The target was the 8-oxo-dGDP phosphatase NUDT18 of Danio rerio.

Target sequence: MDSQSSILEENLEKILRGEGLEFDSVAEQVDPVTLRKNVCYIVGAVIFNSKEEVLMVQEAKRECYGRWYLPAGRMEECESILEALQREVREEAGIDCQPITLLLVQEQGPRWVRFIFLAEETGGSLKTTAEADDESLQAHWWDRKSPLPLRAHDILSLIDAGLKYRRNPWFPVTQPVDFPCHVVCQRLFLTFISSRADADDRLWLLMSNNNTSHHPRLPIVVSFRTYISKAVSKLIEDCMPSSYISVHIRGILGVQHNGRIPGKTDGICFNTLVLLENTEEGAEIGSPPSLETDCYRWQEVTNQGLKAKIIERIKDGSVLPFQSL

Starting minibinder sequence: SEKVRITITVEGSPEQIREFLKRVEEIAKRMGLFVVVWREGNRVLIYIRGDPEAVKKLAEEILRIAREMGLKVEVEIEEGS

The two are predicted to dock like this:
């Protein structure tokens, strides 16, 4: 195994484990995003007690006064995503928590991203009405059966996902990792699987041909003015415009964020697992789509252990969900 | 060139989404339009780009199919080139 092939395989393994990589190349002329100016990040927590009751907070805001919701709030400057989660749970519910895993990432373009976590109580005590403030009126453990005036019903599926994950995790623990990023973008684990009845599957990854570095690199697509999930379509249009392409965003392998320097490190890199299917009539079965640019190439994954891991993640859907609202 | 981009978001069960996608891909192939489809669990986003009249016809068919299947649908239209 040569050193370049070993480095690529090691980097792919890191991404599959949710460990992330140093943020690499993006378009030179993309301005950094700035928290609370042109991006807004929300954290929310699903926390259960020993009776499987879920932590709920009573809203103090005028629009939803007295209604109940999960602990949730905006990230502030110089916070990591995990720090923001722990701060919001403590401020709104009086509870200290330890994040277990992301359950879902939601987005409405690059300006709004919500991170929903499964977390566990580690201390503190429920906020009472005597402690009511602008953050919340009080907190309670909800049995999920008694009538409760909810601010919105979107949280019911999140609570259910949290219960399901506790009982039978269907994707590896995935938490944000501490890597700076100046834009909202996706690093694409963009795959094509060739399946034949009498042979093992073959796996292809789309790789960048920008050879200013000594390492093979995964493509990065920047979300500028549209939904984050739509940024993949621009790459497809640029390099495979003549093909019928079915793009299956399987989910998130990892989330990279730092937040330490306002206006410089407020971005997020999502390591995103994508499956392409070429549905063009007459297309050669078992070949990835033709590329109409020299900016990218298809790289076959020949390491059998690594190939098996990637294919399993794709076919089982064992990835953190990513949802465009 | 004068192009229209339509984004259609559809929600349903996994089985409903699989059937829906099969029908959409068949129609798009017959119409010769550039279509990109994203699956996000129980959600699908469909981006359609091309001649305005052809895109409108495809979007109408997609919406009809979603309605027939009882799927939740949202549509966003972007004028652009």
């Amino acid at each position: 195994m040569d050193s370049q092939s070993s480095i690529l395989e090691e980097n792919l393994e890191k991404i599959l484990r949710g460990e992330g990589l140093e943020f690499d190349s993006v378009a030179e002329q993309v301005d950094p995003v700035t928290l609370r100016k042109n991006v807004c990040y929300i954290v929310g927590a699903v926390i259960f007690n020993s009776k499987e009751e879920v932590l709920m907070v009573q809203e103090a805001k005028r629009e939803c006064y007295g209604r109940w919701y999960l602990p949730a709030g905006r990230m502030e400057e110089c916070e990591s995503i995990l720090e923001a989660l722990q701060r919001e749970v403590r401020e709104e519910a009086g509870i200290d928590c330890q994040p277990i895993t992301l359950l879902l990432v939601q987005e409405q373009g690059p300006r709004w991203v919500r991170f929903i976590f499964l977390a566990e109580e580690t201390g503190g005590s429920l906020k009472t009405t005597a402690e009511a403030d602008d953050e919340s009126l009080q907190a309670h453990w909800w049995d999920r059966k008694s009538p409760l005036p909810l601010r919105a019903h979107d949280i019911l599926s999140l609570i259910d996902a949290g219960l399901k994950y506790r009982r039978n995790p269907w994707f590896p623990v995935t938490q944000p990792v501490d890597f700076p990023c100046h834009v909202v973008c996706q690093r694409l684990f963009l795959t094509f699987i060739s399946s034949r009845a009498d042979a093992d599957d073959r796996l292809w990854l789309l790789m960048s041909n920008n050879n200013t570095s000594h390492h093979p690199r995964l493509p990065i697509v920047v979300s500028f003015r549209t939904y984050i999930s739509k940024a993949v379509s621009k790459l497809i249009e640029d390099c495979m415009p003549s093909s019928y392409i079915s793009v299956h965003i399987r989910g998130i392998l990892g989330v990279q964020h730092n937040g330490r320097i306002p206006g410089k490190t407020d971005g997020i890199c999502f390591n995103t697992l994508v499956l392409l299917e070429n549905t063009e009539e007459g297309a050669e079965i078992g070949s990835p789509p033709s590329l109409e640019t020299d900016c990218y190439r298809w790289q076959e994954v020949t390491n059998q252990g690594l190939k098996a891991k990637i294919i399993e993640r794709i076919k089982d859907g064992s990835v953190l969900p990513f949802q465009s609202l | 060139s004068e192009k229209v981009r339509i984004t259609i978001t559809v929600e349903g069960s996994p089985e409903q989404i699989r059937e829906f996608l099969k029908r959409v891909e068949e129609i798009a192939k017959r119409m010769g339009l550039f279509v990109v489809v994203w699956r996000e669990g129980n959600r699908v986003l469909i981006y359609i780009r091309g001649d305005p009249e052809a895109v409108k016809k495809l979007a109408e068919e997609i919406l009809r199919i979603a309605r027939e299947m009882g799927l939740k649908v949202e549509v966003e239209i972007e004028e652009g080139s």

All structures and binding outcomes described here were obtained by computation, not by measurement.

## Mutant 1

The calculation rated K29E/V37Y/W38L/E78Q as poorly as the starting design, which remained the parent sequence. The mutations reversed a loop charge, moved aromatic bulk from position 38 to 37 on the binder's second strand, and neutralized an acid on the fourth. Neither protein could be placed reliably on the target, so no contacts could be compared.

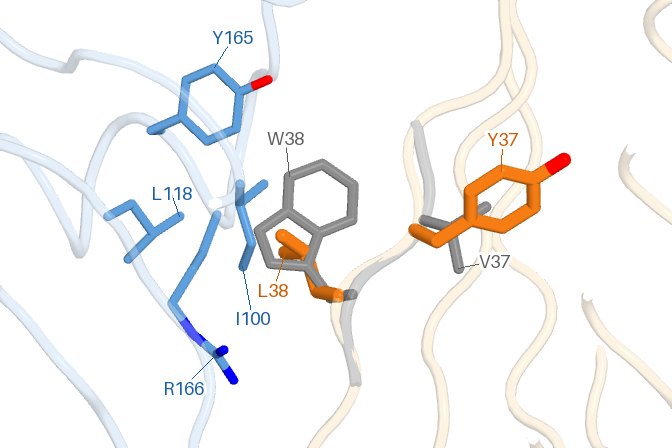
W38L and V37Y, with the parent overlaid on the mutant's pose, showing old side chains in gray, new ones in orange, and target Ile100, Leu118, Tyr165 and Arg166 in blue. Throughout, dashed lines are the polar contacts of just the one model drawn; a bond that most other predictions lack is treated as absent in the text.

## Mutant 2

R5K/K29M/L33M/E40Q was predicted to make no difference and was not retained. With two loop methionines and modest polar changes on the first two strands, the binder still lacked a credible binding mode.

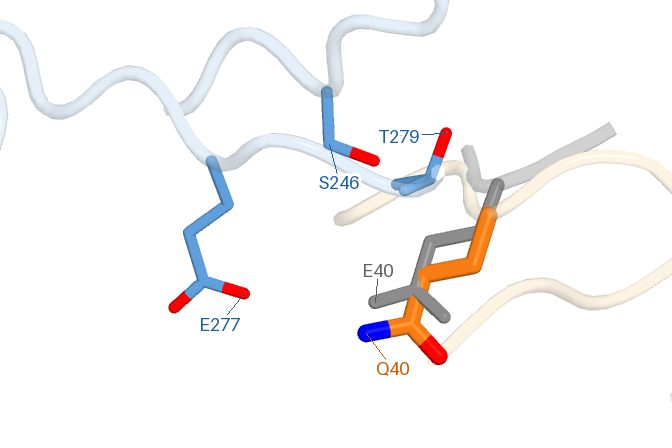
E40Q, with the parent overlaid on the mutant's pose, beside target Ser246, Glu277 and Thr279.

## Mutant 3

F34W/V36I/W38F/L45E/Y47E was strongly favored by the calculation and became the parent sequence. A defined interface appeared along one face of the binder's second strand. Trp34 lay against target Glu237, Ile36 met target Ser233, Ile236 and Val247, and Phe38 settled among target Lys230, Val232, Ser233, Val247 and Ile249. On the third strand, Glu45 formed a salt bridge with target Lys230, while Glu47 only grazed target Ser233.

The row of nonpolar side chains plausibly matched the hydrophobic surface between the target's helix and strand, although none of the five mutations could be credited alone.

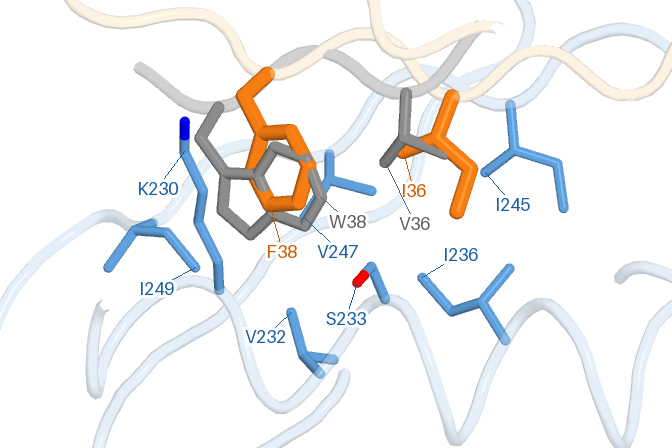
W38F and V36I among target Lys230, Val232, Ser233, Ile236, Val247 and Ile249.

## Mutant 4

K22V/K29T/R39N was predicted to be severely damaging and was discarded. The binder no longer had a dependable position on the target. In the parent, Lys22 on the first helix had made no lasting contact and Lys29 only marginal ones, whereas Arg39 had rested on target His248 and shared a backbone hydrogen bond with target Val247. Asparagine is shorter and less suited to strands, so it may have disturbed this pairing, but its effect was not isolated.

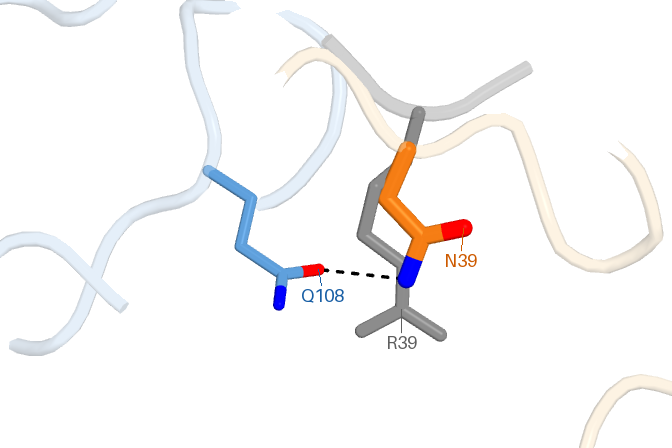
R39N, with the parent overlaid on the mutant's pose, near target Gln108.

## Mutant 5

A large advantage was predicted for Q16E/E25L/M31L/A54E/M69L, which was carried forward. Only position 25, on the binder's first helix, touched the target. Glu25 had contacted target Tyr244 and hydrogen-bonded to Thr279; leucine gave up the bond but lay against both residues and Glu280. Nearby, binder Leu33 gained a backbone hydrogen bond to target Tyr244, and binder Lys29 and Val37 reached target Glu280 and Ser246, respectively. The other four mutations may have contributed through the binder's own fold.

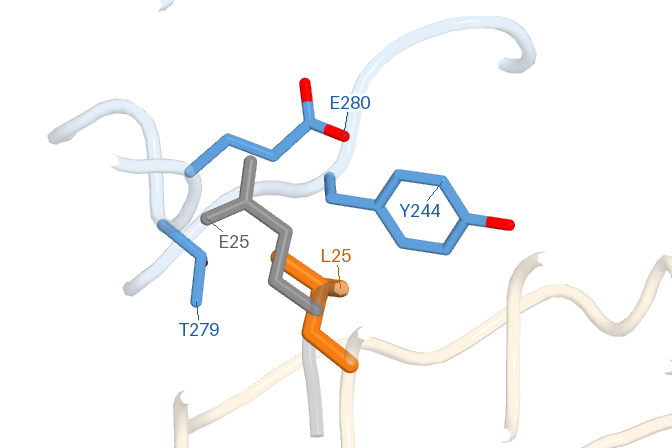
E25L beside target Tyr244, Thr279 and Glu280.

## Mutant 6

The calculation favored L25E/F38I/E45Y/G80E, making it the new parent sequence. Tyr45 exchanged the salt bridge to target Lys230 for packing against Tyr227 and Lys230 and a hydrogen bond to Ser324, a combination suited to a ring bearing a hydroxyl. Ile38 kept the same neighbors as phenylalanine, the restored Glu25 touched only target Tyr244, and Glu80 stayed outside the interface.

The binder also shifted. Its Arg5 paired with target Glu237 and its Thr7 bonded to target Lys230, while salt bridges to target Glu280 and Glu281 disappeared. Those bridges, like Leu25, thus appeared dispensable.

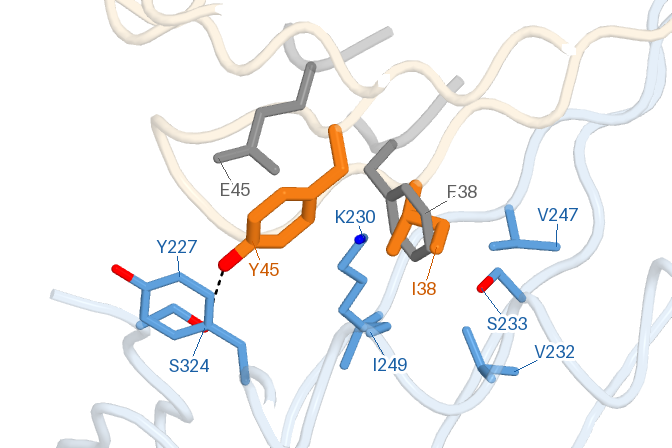
F38I and E45Y with target Tyr227, Lys230, Val247, Ile249 and Ser324.

## Mutant 7

T7V/T9I/I36V/E79V/S81K was predicted to be slightly advantageous and was kept. On the first strand, Val7 remained against target Lys230 without threonine's hydrogen bond, and Ile9 brushed target Tyr227. The smaller Val36 retained target Ser233 and Ile236 but lost Glu237, and the two C-terminal mutations made no persistent contact. Binder Glu47 also came close to the like-charged target Glu237. These contacts did not readily explain the small gain.

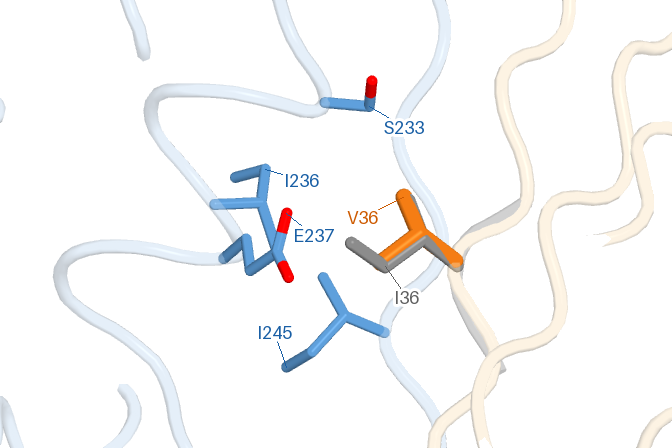
I36V beside target Ser233, Ile236, Glu237 and Ile245.

## Mutant 8

V7T/L21Y was disfavored by the calculation, and the parent sequence stood. Thr7 contacted target Lys230 much as valine had. On the first helix, Leu21 had only skimmed target Tyr244, whereas Tyr21 pressed against target Ser246 and hydrogen-bonded to it. Although other contacts also formed, binder Val35 lost its backbone hydrogen bond with target Ser243, and binder Glu40 left target Phe322. The bulky tyrosine may have gained its contact at the expense of the second strand's fit.

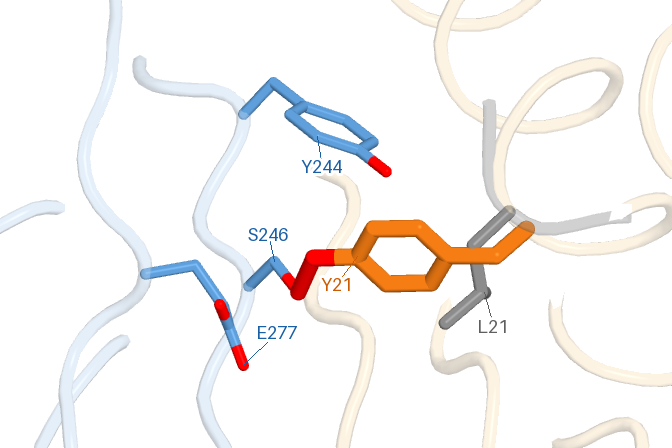
L21Y with target Tyr244, Ser246 and Glu277.

## Mutant 9

Predicted to be damaging, I9F/L33Q/R43V was set aside. Arg43, on the third strand, had hydrogen-bonded to target Tyr227 and lain along Ser324 and Leu325; the short, nonpolar valine reached none of them. Phe9 engaged target Tyr227 more fully than isoleucine had, and Gln33 remained peripheral. Loss of the arginine seemed the likeliest cause, and new polar contacts from the binder's first helix to target Thr279 and Glu281 evidently did not compensate.

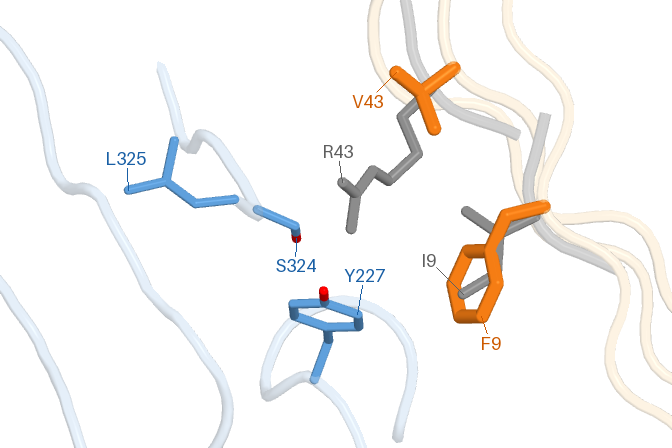
R43V and I9F near target Tyr227, Ser324 and Leu325.

## Mutant 10

V7T/K29M was predicted to be tolerated, without displacing the parent sequence. Thr7 added a hydrogen bond to target Lys230. Met29 could not reproduce lysine's bond to the backbone of target Thr279, but it stayed against Tyr244 and reached Glu280. Either the changes offset each other or neither mattered much.

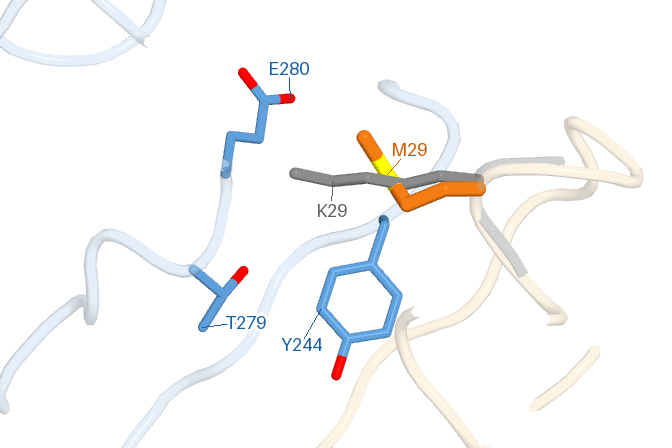
K29M beside target Tyr244, Thr279 and Glu280.

## Mutant 11

The calculation was essentially indifferent to V7T/R18Y/K22R, which was not adopted. Thr7 again bonded to target Lys230, while binder helix positions 18 and 22 had no stable target partner before or after. Additional hydrogen bonds from binder Glu25 and Lys29 to target Thr279 came with no net benefit.

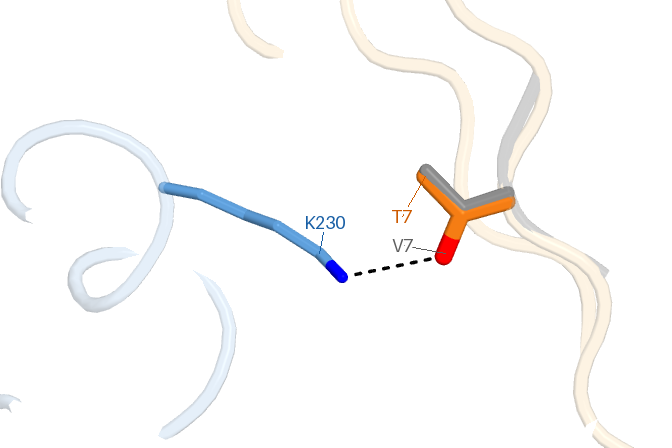
V7T next to target Lys230.

## Mutant 12

Y45L/R49P was heavily disfavored by the calculation and was dropped. No trustworthy complex remained. Both mutations removed contacts from the third strand: those of Tyr45 with target Tyr227, Lys230 and Ser324, and the salt bridge from Arg49 to target Glu237. Proline, lacking a backbone amide hydrogen, may also have disrupted the binder's sheet. The two mutations' effects could not be separated.

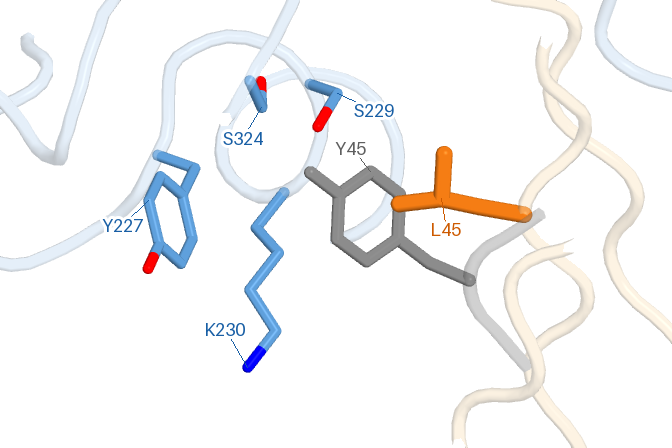
Y45L among target Tyr227, Ser229, Lys230 and Ser324.

## Mutant 13

V7T/R30G/G32P was predicted to be advantageous and became the parent sequence. Thr7 lay against target Lys230 without a hydrogen bond, and neither new loop residue held a target contact. Just beyond the loop, however, binder Trp34 gained contacts with target Ile236 and Pro241, while binder Lys29 left target Tyr244.

Because V7T had also appeared in neutral and disfavored mutants, the loop mutations were the more probable cause. Glycine permits unusual backbone angles and proline restricts motion, so together they may have shaped the turn into the second strand.

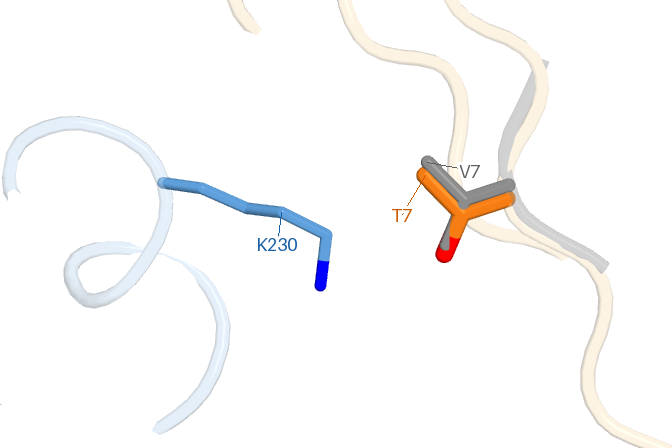
V7T and the neighboring target residue Lys230.

## Mutant 14

K29R/Y45W was predicted to be tolerated but offered no clear gain, leaving the parent sequence unchanged. Arg29 preserved the bond to the backbone of target Thr279 and added a salt bridge with Glu280. Trp45 covered target Tyr227, Lys230 and Ser324 without tyrosine's hydrogen bond, and binder Arg43 lost part of its hold on the target's C-terminus. Either aromatic ring therefore seemed serviceable at position 45.

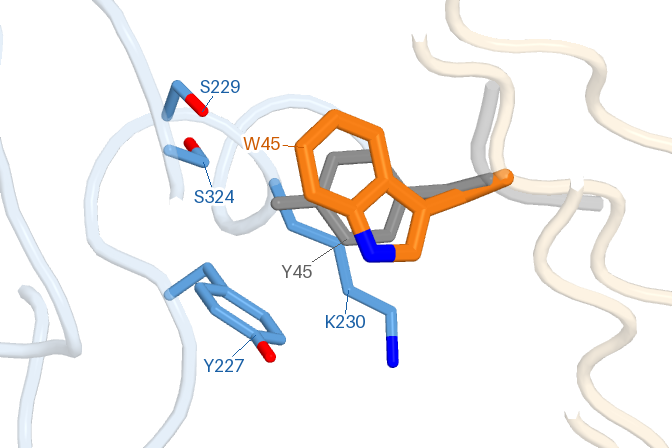
Y45W with target Tyr227, Ser229, Lys230 and Ser324.

## The resulting design

Mutant 13 was the best design overall and was strongly favored over the start by the calculation. It arose through mutants 3, 5, 6 and 7, with positions 7, 25 and 36 ending as they had begun.

Final sequence: SEKVRITIIVEGSPEEIREFLKRVEEIAKGLPLWVVVIREGNRVYIEIRGDPEEVKKLAEEILRIARELGLKVEVEIEVEK

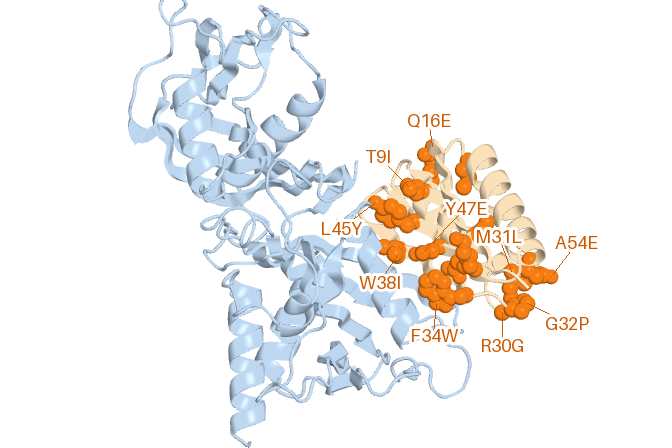
The whole final complex, with the target in pale blue, the binder in pale orange, and side chains that differ from the start as orange spheres.

The predictions favored a binder whose second strand paired, through the backbones of Val35, Val37 and Arg39, with target Ile245, Val247 and Ile249. That strand presented a nonpolar row: tryptophan at 34 against target Ile236 and Pro241, valine or isoleucine at 36 against Ile236, and isoleucine or phenylalanine at 38 against Val247 and Ile249. Beside it, the preferred designs placed an aromatic residue at 45 and a long, hydrogen-bonding arginine at 43 against target Tyr227 and the C-terminus, which binder Glu40 also engaged.

Complementary charges bordered this core in the model, with binder Arg5 and Arg49 facing target Glu237 and binder Glu47 facing target Lys230. Binder positions 7, 25 and 29 accepted both polar and nonpolar side chains, and the best design carried glycine and proline at loop positions 30 and 32. Although each was tested only alongside other mutations, the predictions argued against asparagine at 39, valine at 43, leucine at 45, proline within the strand at 49, and tyrosine at 21.